Nanobody variants against an actinomycete HTH domain-containing protein

The target is an HTH domain-containing protein from Actinomycetes: MARPKLLTSSQLADELGISRRSVARYVQAGILVPELYTPGGQGRFDLADSKEQLRAHSRKQRED

The starting nanobody, numbered sequentially along its chain, is: QVQLVESGGGVVQPGRSLRLSCAASGFTGPLLGEGWYRQAPGKQRELVAYIIIISGFIRYADSVKGRFTISRDNSKNTMYLQMNSLKPEDTAVYYCARHERTGGAQWYWGQGTQVTVSS

All complexes here are computer models, and every binding outcome is predicted from them rather than measured.

Is the S55D + R101L variant worth pursuing for binding? No, it is predicted to bind worse than the starting design, which remains the parent, meaning the best design so far. In the parent, Ser55 of CDR2 rests against target Ala56 and His57, while Arg101 of CDR3 only grazes target Ala29. The variant cannot be placed reliably on the target. A carboxylate may be costly to bury against that helix, but either replacement could be responsible.

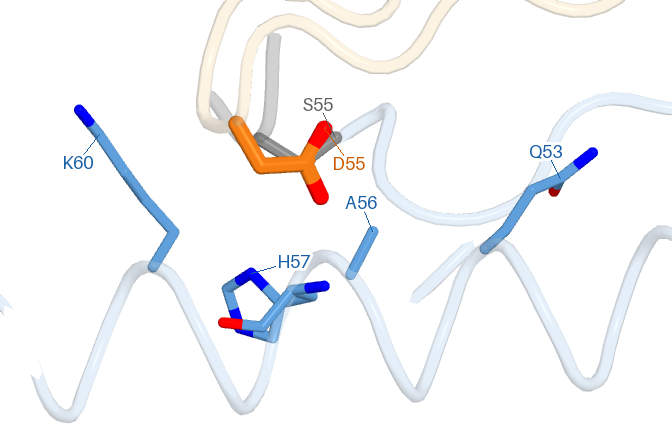
S55D beside target Gln53, Ala56, His57 and Lys60, with the old side chain gray, the new one orange and target residues blue. Only one of the repeated predictions is pictured each time, with dashes for its possible hydrogen bonds; a bond that most other predictions lack is treated as absent in the text.

Does H99R reduce the binder's affinity for the target? No, predicted affinity stays about the same, and the parent is kept. His99 in CDR3 lightly brushes target Val27, Gln28 and Gly30. The longer arginine lies against Val27 and hydrogen-bonds to its backbone, and binder Arg59 moves closer to target Glu35. The cost of ordering a flexible side chain may cancel these gains.

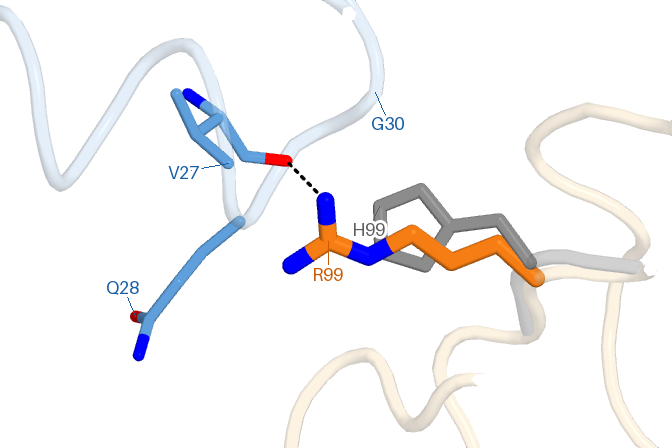
H99R with target Val27, Gln28 and Gly30.

Is L32R + I52L worth synthesizing if the goal is tighter binding? Probably not; modelled binding looks unchanged, so neither replacement is kept. Arginine at CDR1 position 32 meets target Ala29 as leucine does. In CDR2, Leu52 retains target Val33 and Gln53 but gives up Ile31. Elsewhere, binder His99 gains a hydrogen bond to the target's Gln28 backbone while binder Ile54 leaves target His57, so gains and losses may balance.

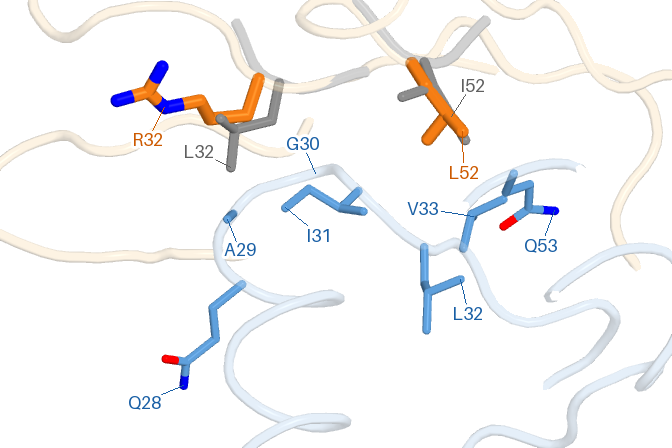
I52L and L32R among target residues including Ala29, Ile31, Val33 and Gln53.

Is R101K worth pursuing? Not for binding, which is computed to be about the same, so the parent stands. Binder Arg101 only skims target Ala29, and the shorter lysine keeps the positive charge without any lasting contact. This position appears to contribute little.

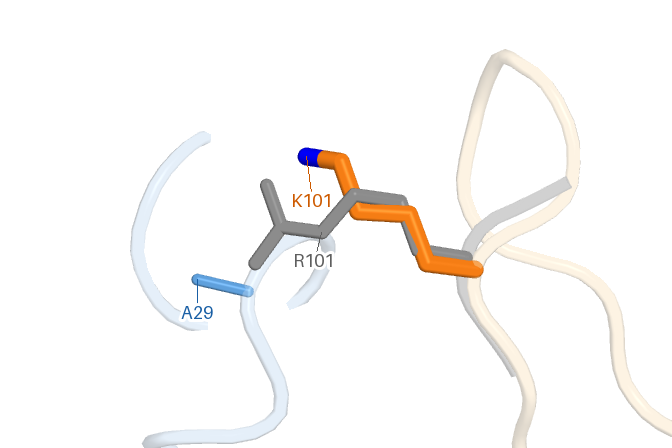
R101K near target Ala29.

Does Y50Q reduce affinity for the target? Yes, predicted affinity falls, and Tyr50 stays. This CDR2 ring lies against target Val33, whereas the glutamine variant has no dependable bound arrangement. A flexible polar amide is probably a poor substitute for a broad aromatic face over a nonpolar valine.

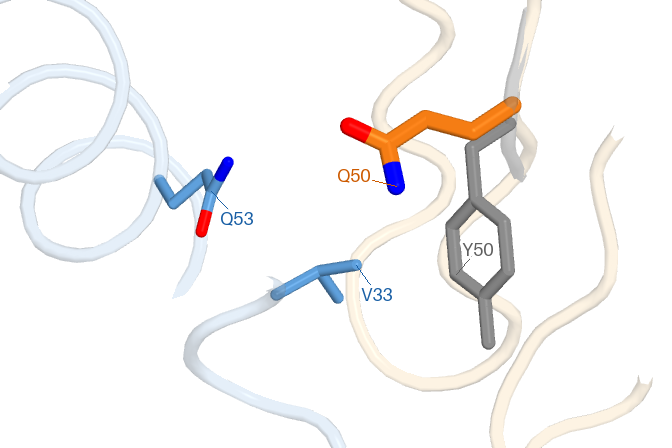
Y50Q with target Val33 and Gln53.

Is F57R + H99Q worth making for tighter binding? No, it is expected to bind worse and is set aside. The parent's Phe57, in CDR2, spreads across Glu52, Gln53 and Ala56 of a target helix, while its His99 makes only glancing contact. Arginine might seem a natural partner for Glu52, but the variant's placement is too uncertain to show any pairing. Losing the phenyl ring is a plausible cause, though H99Q may share the blame.

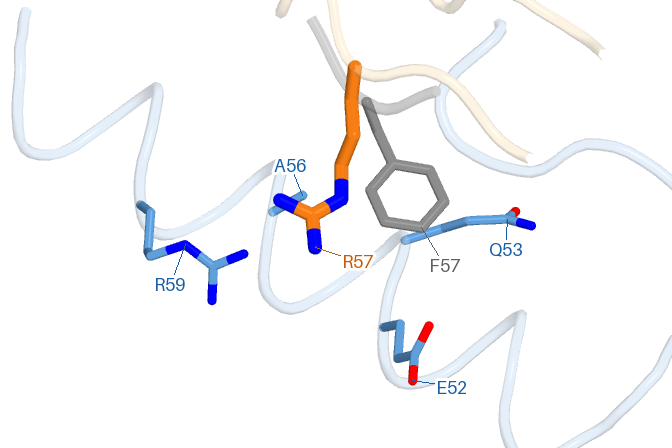
F57R laid onto the parent's pose, with target Glu52, Gln53, Ala56 and Arg59.

Is the Y50F variant worth following up? Not for binding; the prediction is essentially unchanged, and the parent keeps tyrosine. Phenylalanine covers target Val33 just as binder Tyr50 does. Read alongside Y50Q, this suggests that the ring does the work and the hydroxyl is dispensable.

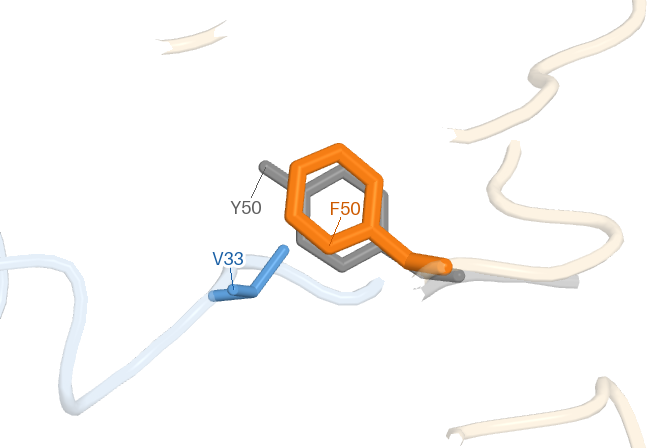
Y50F beside target Val33.

Does I52T lower the binder's affinity? Yes, it is predicted to lower it, so the parent is retained. Binder Ile52 sits among target Ile31, Val33 and Gln53, and with threonine no trustworthy complex emerges. Threonine is branched like isoleucine but smaller and more polar, so it probably covers this largely nonpolar patch less well.

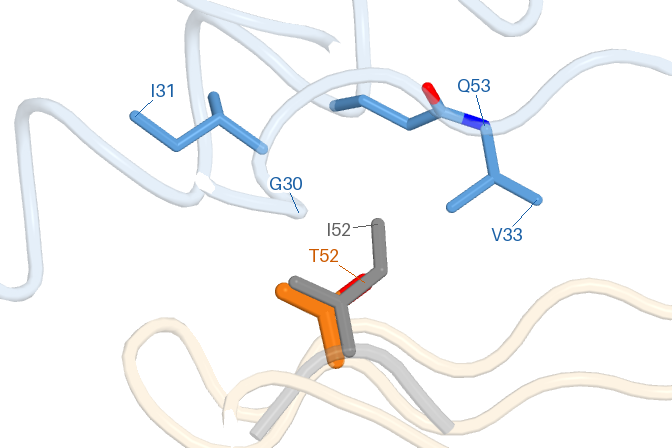
I52T with target Gly30, Ile31, Val33 and Gln53.

Is F57Y worth synthesizing for tighter binding? Yes, likely so: it is predicted to bind better and becomes the parent. Binder Tyr57 lies across target Glu52, Gln53 and Ala56 just as phenylalanine does, so the contacts do not explain the gain. One possibility is that a hydroxyl suits the polar surroundings while the ring preserves the fit.

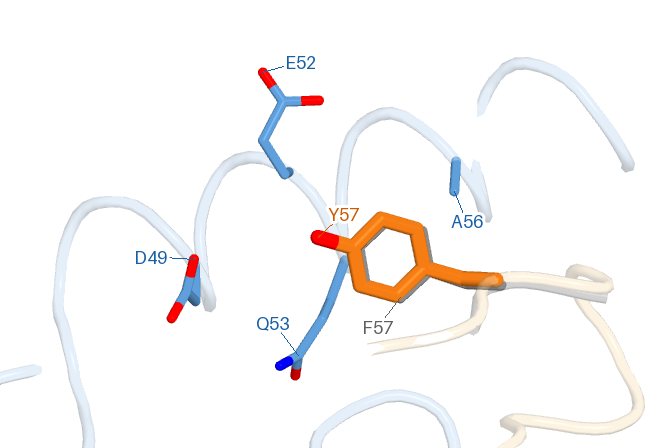
F57Y with target Asp49, Glu52, Gln53 and Ala56.

Is S55D + H99Q worth pursuing for binding? No, it is predicted to bind far worse, and the F57Y parent stays. There, binder Ser55 touches target Ala56 and His57, and binder His99 leans on target Gln28. The variant gives no reliable complex to inspect. Each replacement has now appeared in two unfavorable pairs, which casts suspicion on both without isolating either.

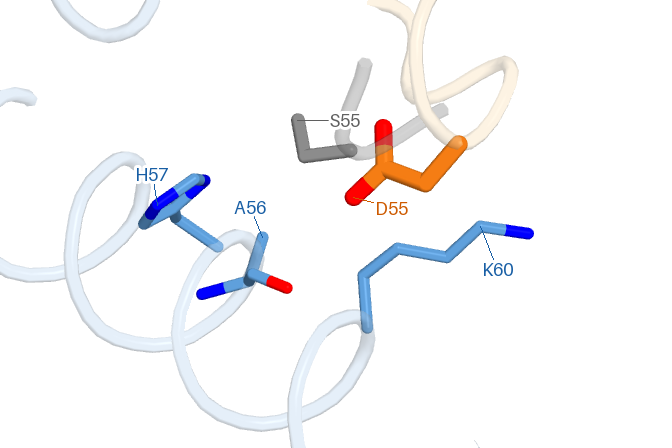
S55D laid onto the parent's pose, with target Ala56, His57 and Lys60.

Does I52L + A105G reduce affinity for the target? No, it raises predicted affinity greatly, and both replacements join F57Y in the new parent. Binder Leu52 keeps target Val33 and Gln53 while releasing Ile31. In CDR3, Ala105 rests on target Gln28, which glycine scarcely reaches. Meanwhile binder Tyr57 gains contact and a hydrogen bond with target Asp49, and binder His99 bonds to the Gln28 backbone. Binder Ile54 and Trp107 draw away from target His57 and Val33, respectively.

Reshaping one side chain and removing a methyl group may let the loops settle more favorably. I52L gives no predicted gain alongside L32R, but both its partner and the parent differ here, so the credit belongs to the pair.

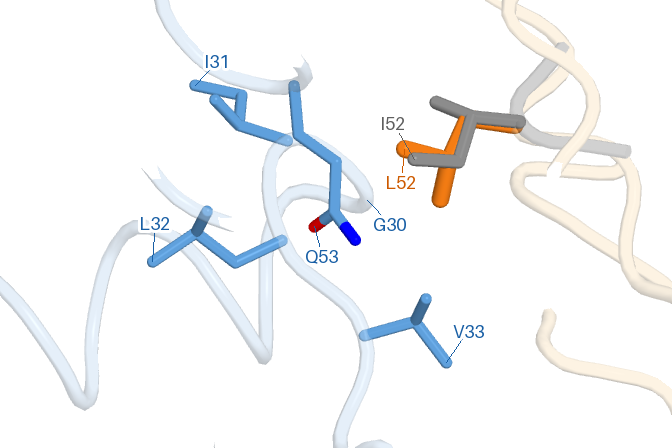
I52L with target Gly30, Ile31, Leu32, Val33 and Gln53.

Is W107Q worth making if the goal is tighter binding? Yes, it is expected to bind better, and it is carried into the parent. By this stage Trp107 in CDR3 makes only faint contact with target Val33 and Tyr37. Glutamine fits against that tyrosine and hydrogen-bonds to it, although binder Leu47 loses its contact with target Val33. A slim polar side chain that reaches its partner seems to serve better than a bulky ring held loosely.

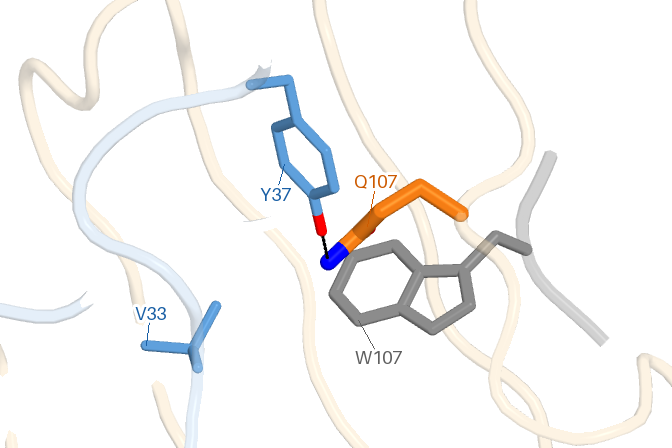
W107Q with target Val33 and Tyr37.

Is the L32H variant worth pursuing? No, modelled binding is worse, and the binder keeps Leu32. Histidine preserves leucine's contact with target Ala29 and adds hydrogen bonds to the backbone of Gln28 and Ala29, while binder His99 gains a bond to the target's Val27 backbone. These contacts do not account for the loss. New hydrogen bonds may fail to repay the cost of stripping water from their partners.

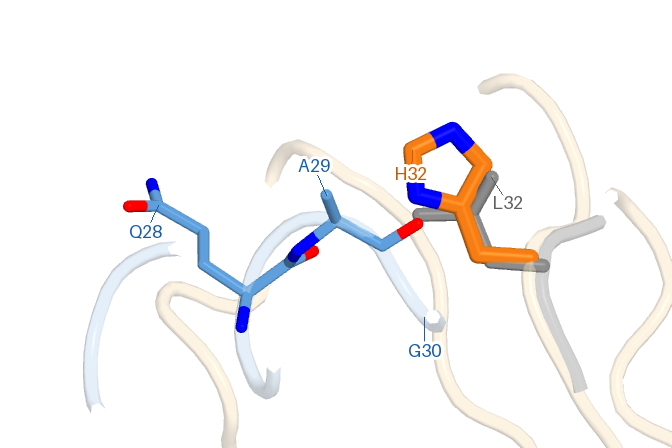
L32H with target Gln28, Ala29 and Gly30.

Does S55V reduce the binder's affinity? Yes, computed affinity drops, so Ser55 remains. Valine keeps serine's contacts with target Ala56 and His57 and also reaches Ile31. Binder Leu47 regains target Val33, and binder His99 bonds to the target's Val27 backbone. Again the added contacts do not explain the result; a branched side chain may strain this part of CDR2.

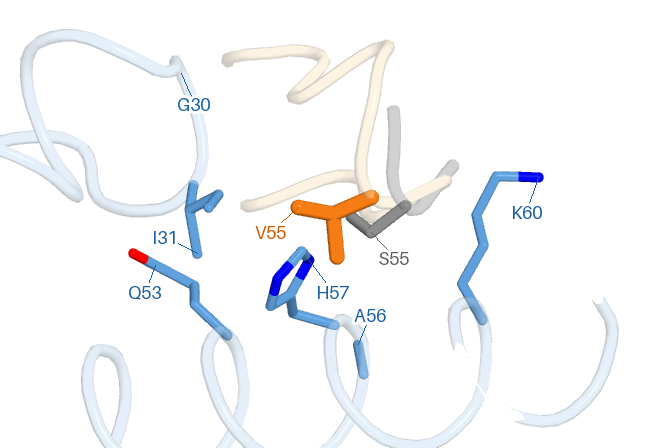
S55V among target residues including Ile31, Ala56, His57 and Lys60.

Is L52I + S55N worth synthesizing for tighter binding? No, it is predicted to bind far worse, and the parent is unchanged. Isoleucine at binder position 52 keeps target Gln53 but trades Val33 for Ile31. Binder Asn55 leaves serine's place beside target Ala56 and His57 and meets Lys60 instead. Binder Gln107 no longer nestles against target Tyr37, though binder Leu47 recovers Val33. CDR2 appears to sit less well, and either replacement could be the cause.

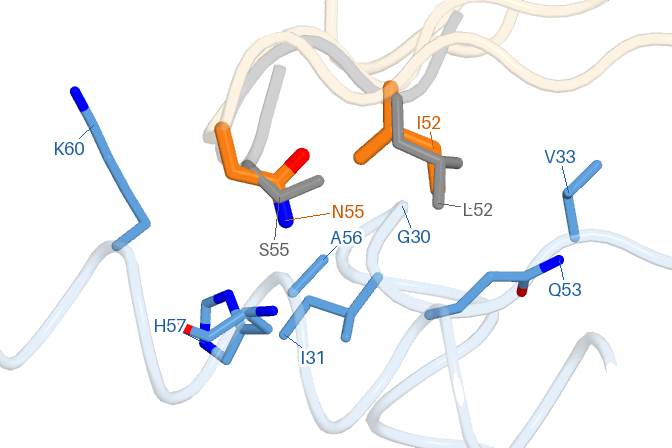
L52I and S55N among target residues including Ile31, Val33, Gln53, Ala56, His57 and Lys60.

Is H99V worth pursuing for binding? No, it is expected to bind worse, so His99 stays. Valine still touches target Gln28, but its side chain cannot make histidine's hydrogen bond to that residue's backbone. Binder Gln107 also loses both its bond and its close fit to target Tyr37. New contacts from binder Leu47 to target Val33 and binder Leu52 to target Gly30 apparently fail to make up for a loosened CDR3.

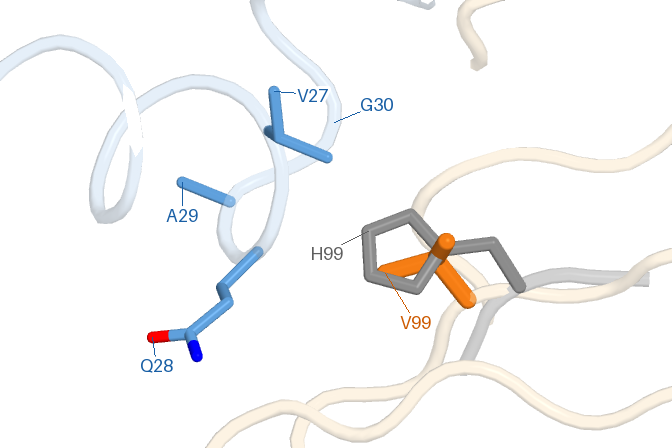
H99V with target Val27, Gln28, Ala29 and Gly30.

Does L52I + H99I reduce affinity for the target? Yes, predicted affinity falls sharply, and neither replacement is kept. Binder Ile52 again exchanges target Val33 for Ile31, while binder Ile99 loses the backbone hydrogen bond and merely brushes target Val27 and Gln28. Binder Ser55 slips from target His57 and binder Gln107 loosens against target Tyr37, although binder Leu47 regains Val33. Both pairs containing L52I fare very poorly, which suggests, without proving, that this parent prefers leucine.

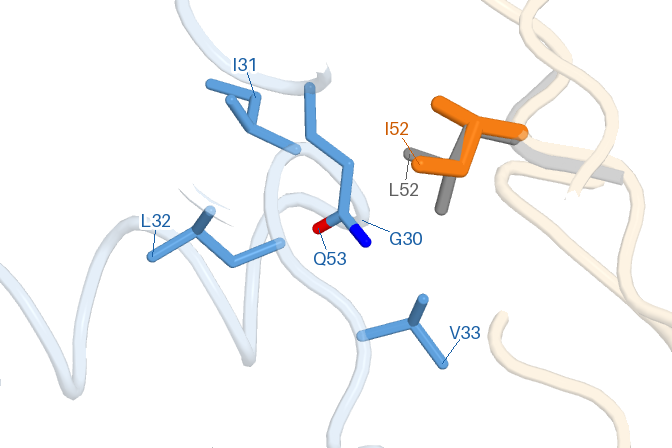
L52I with target Gly30, Ile31, Leu32, Val33 and Gln53.

The best design overall carries I52L + F57Y + A105G + W107Q and is predicted to bind far better than the start: QVQLVESGGGVVQPGRSLRLSCAASGFTGPLLGEGWYRQAPGKQRELVAYILIISGYIRYADSVKGRFTISRDNSKNTMYLQMNSLKPEDTAVYYCARHERTGGGQQYWGQGTQVTVSS

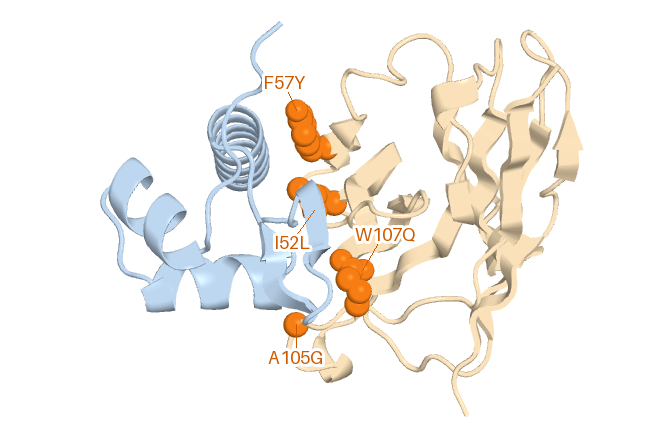
The whole final complex, with the target pale blue, the binder pale orange and side chains that differ from the start as orange spheres.

The predictions favor a binder whose framework lies along the target's strand. In the confidently modelled final complex, binder Arg45 and Leu47 form backbone hydrogen bonds with target Tyr37 and Glu35. The binder's own Tyr37 bonds to the backbone of target Pro34 and, with binder Trp109, lies against target Tyr37, while binder Gln44 meets target Leu36 and Pro39. Arg59 of CDR2 forms salt bridges with target Glu35 and Asp49. No variant tests these positions, so their importance is inferred from the structure alone.

In CDR2, the predictions favor an aromatic ring at 50 over target Val33, leucine at 52 against Val33 and Gln53, a small serine at 55 beside Ala56 and His57, and tyrosine at 57 along the same helix. In CDR3, they favor a side chain at 99 that can hydrogen-bond to the target backbone, as histidine does, and glutamine at 107 against target Tyr37. Glycine at 105 is supported together with Leu52.

They disfavor glutamine at binder position 50, threonine at 52, histidine in place of leucine at 32, and valine at 55 or 99. Aspartate or asparagine at 55, glutamine or isoleucine at 99 and a return to Ile52 are also suspect, though seen only in pairs. Against this target, an extra contact or hydrogen bond is not by itself a reason to expect tighter binding.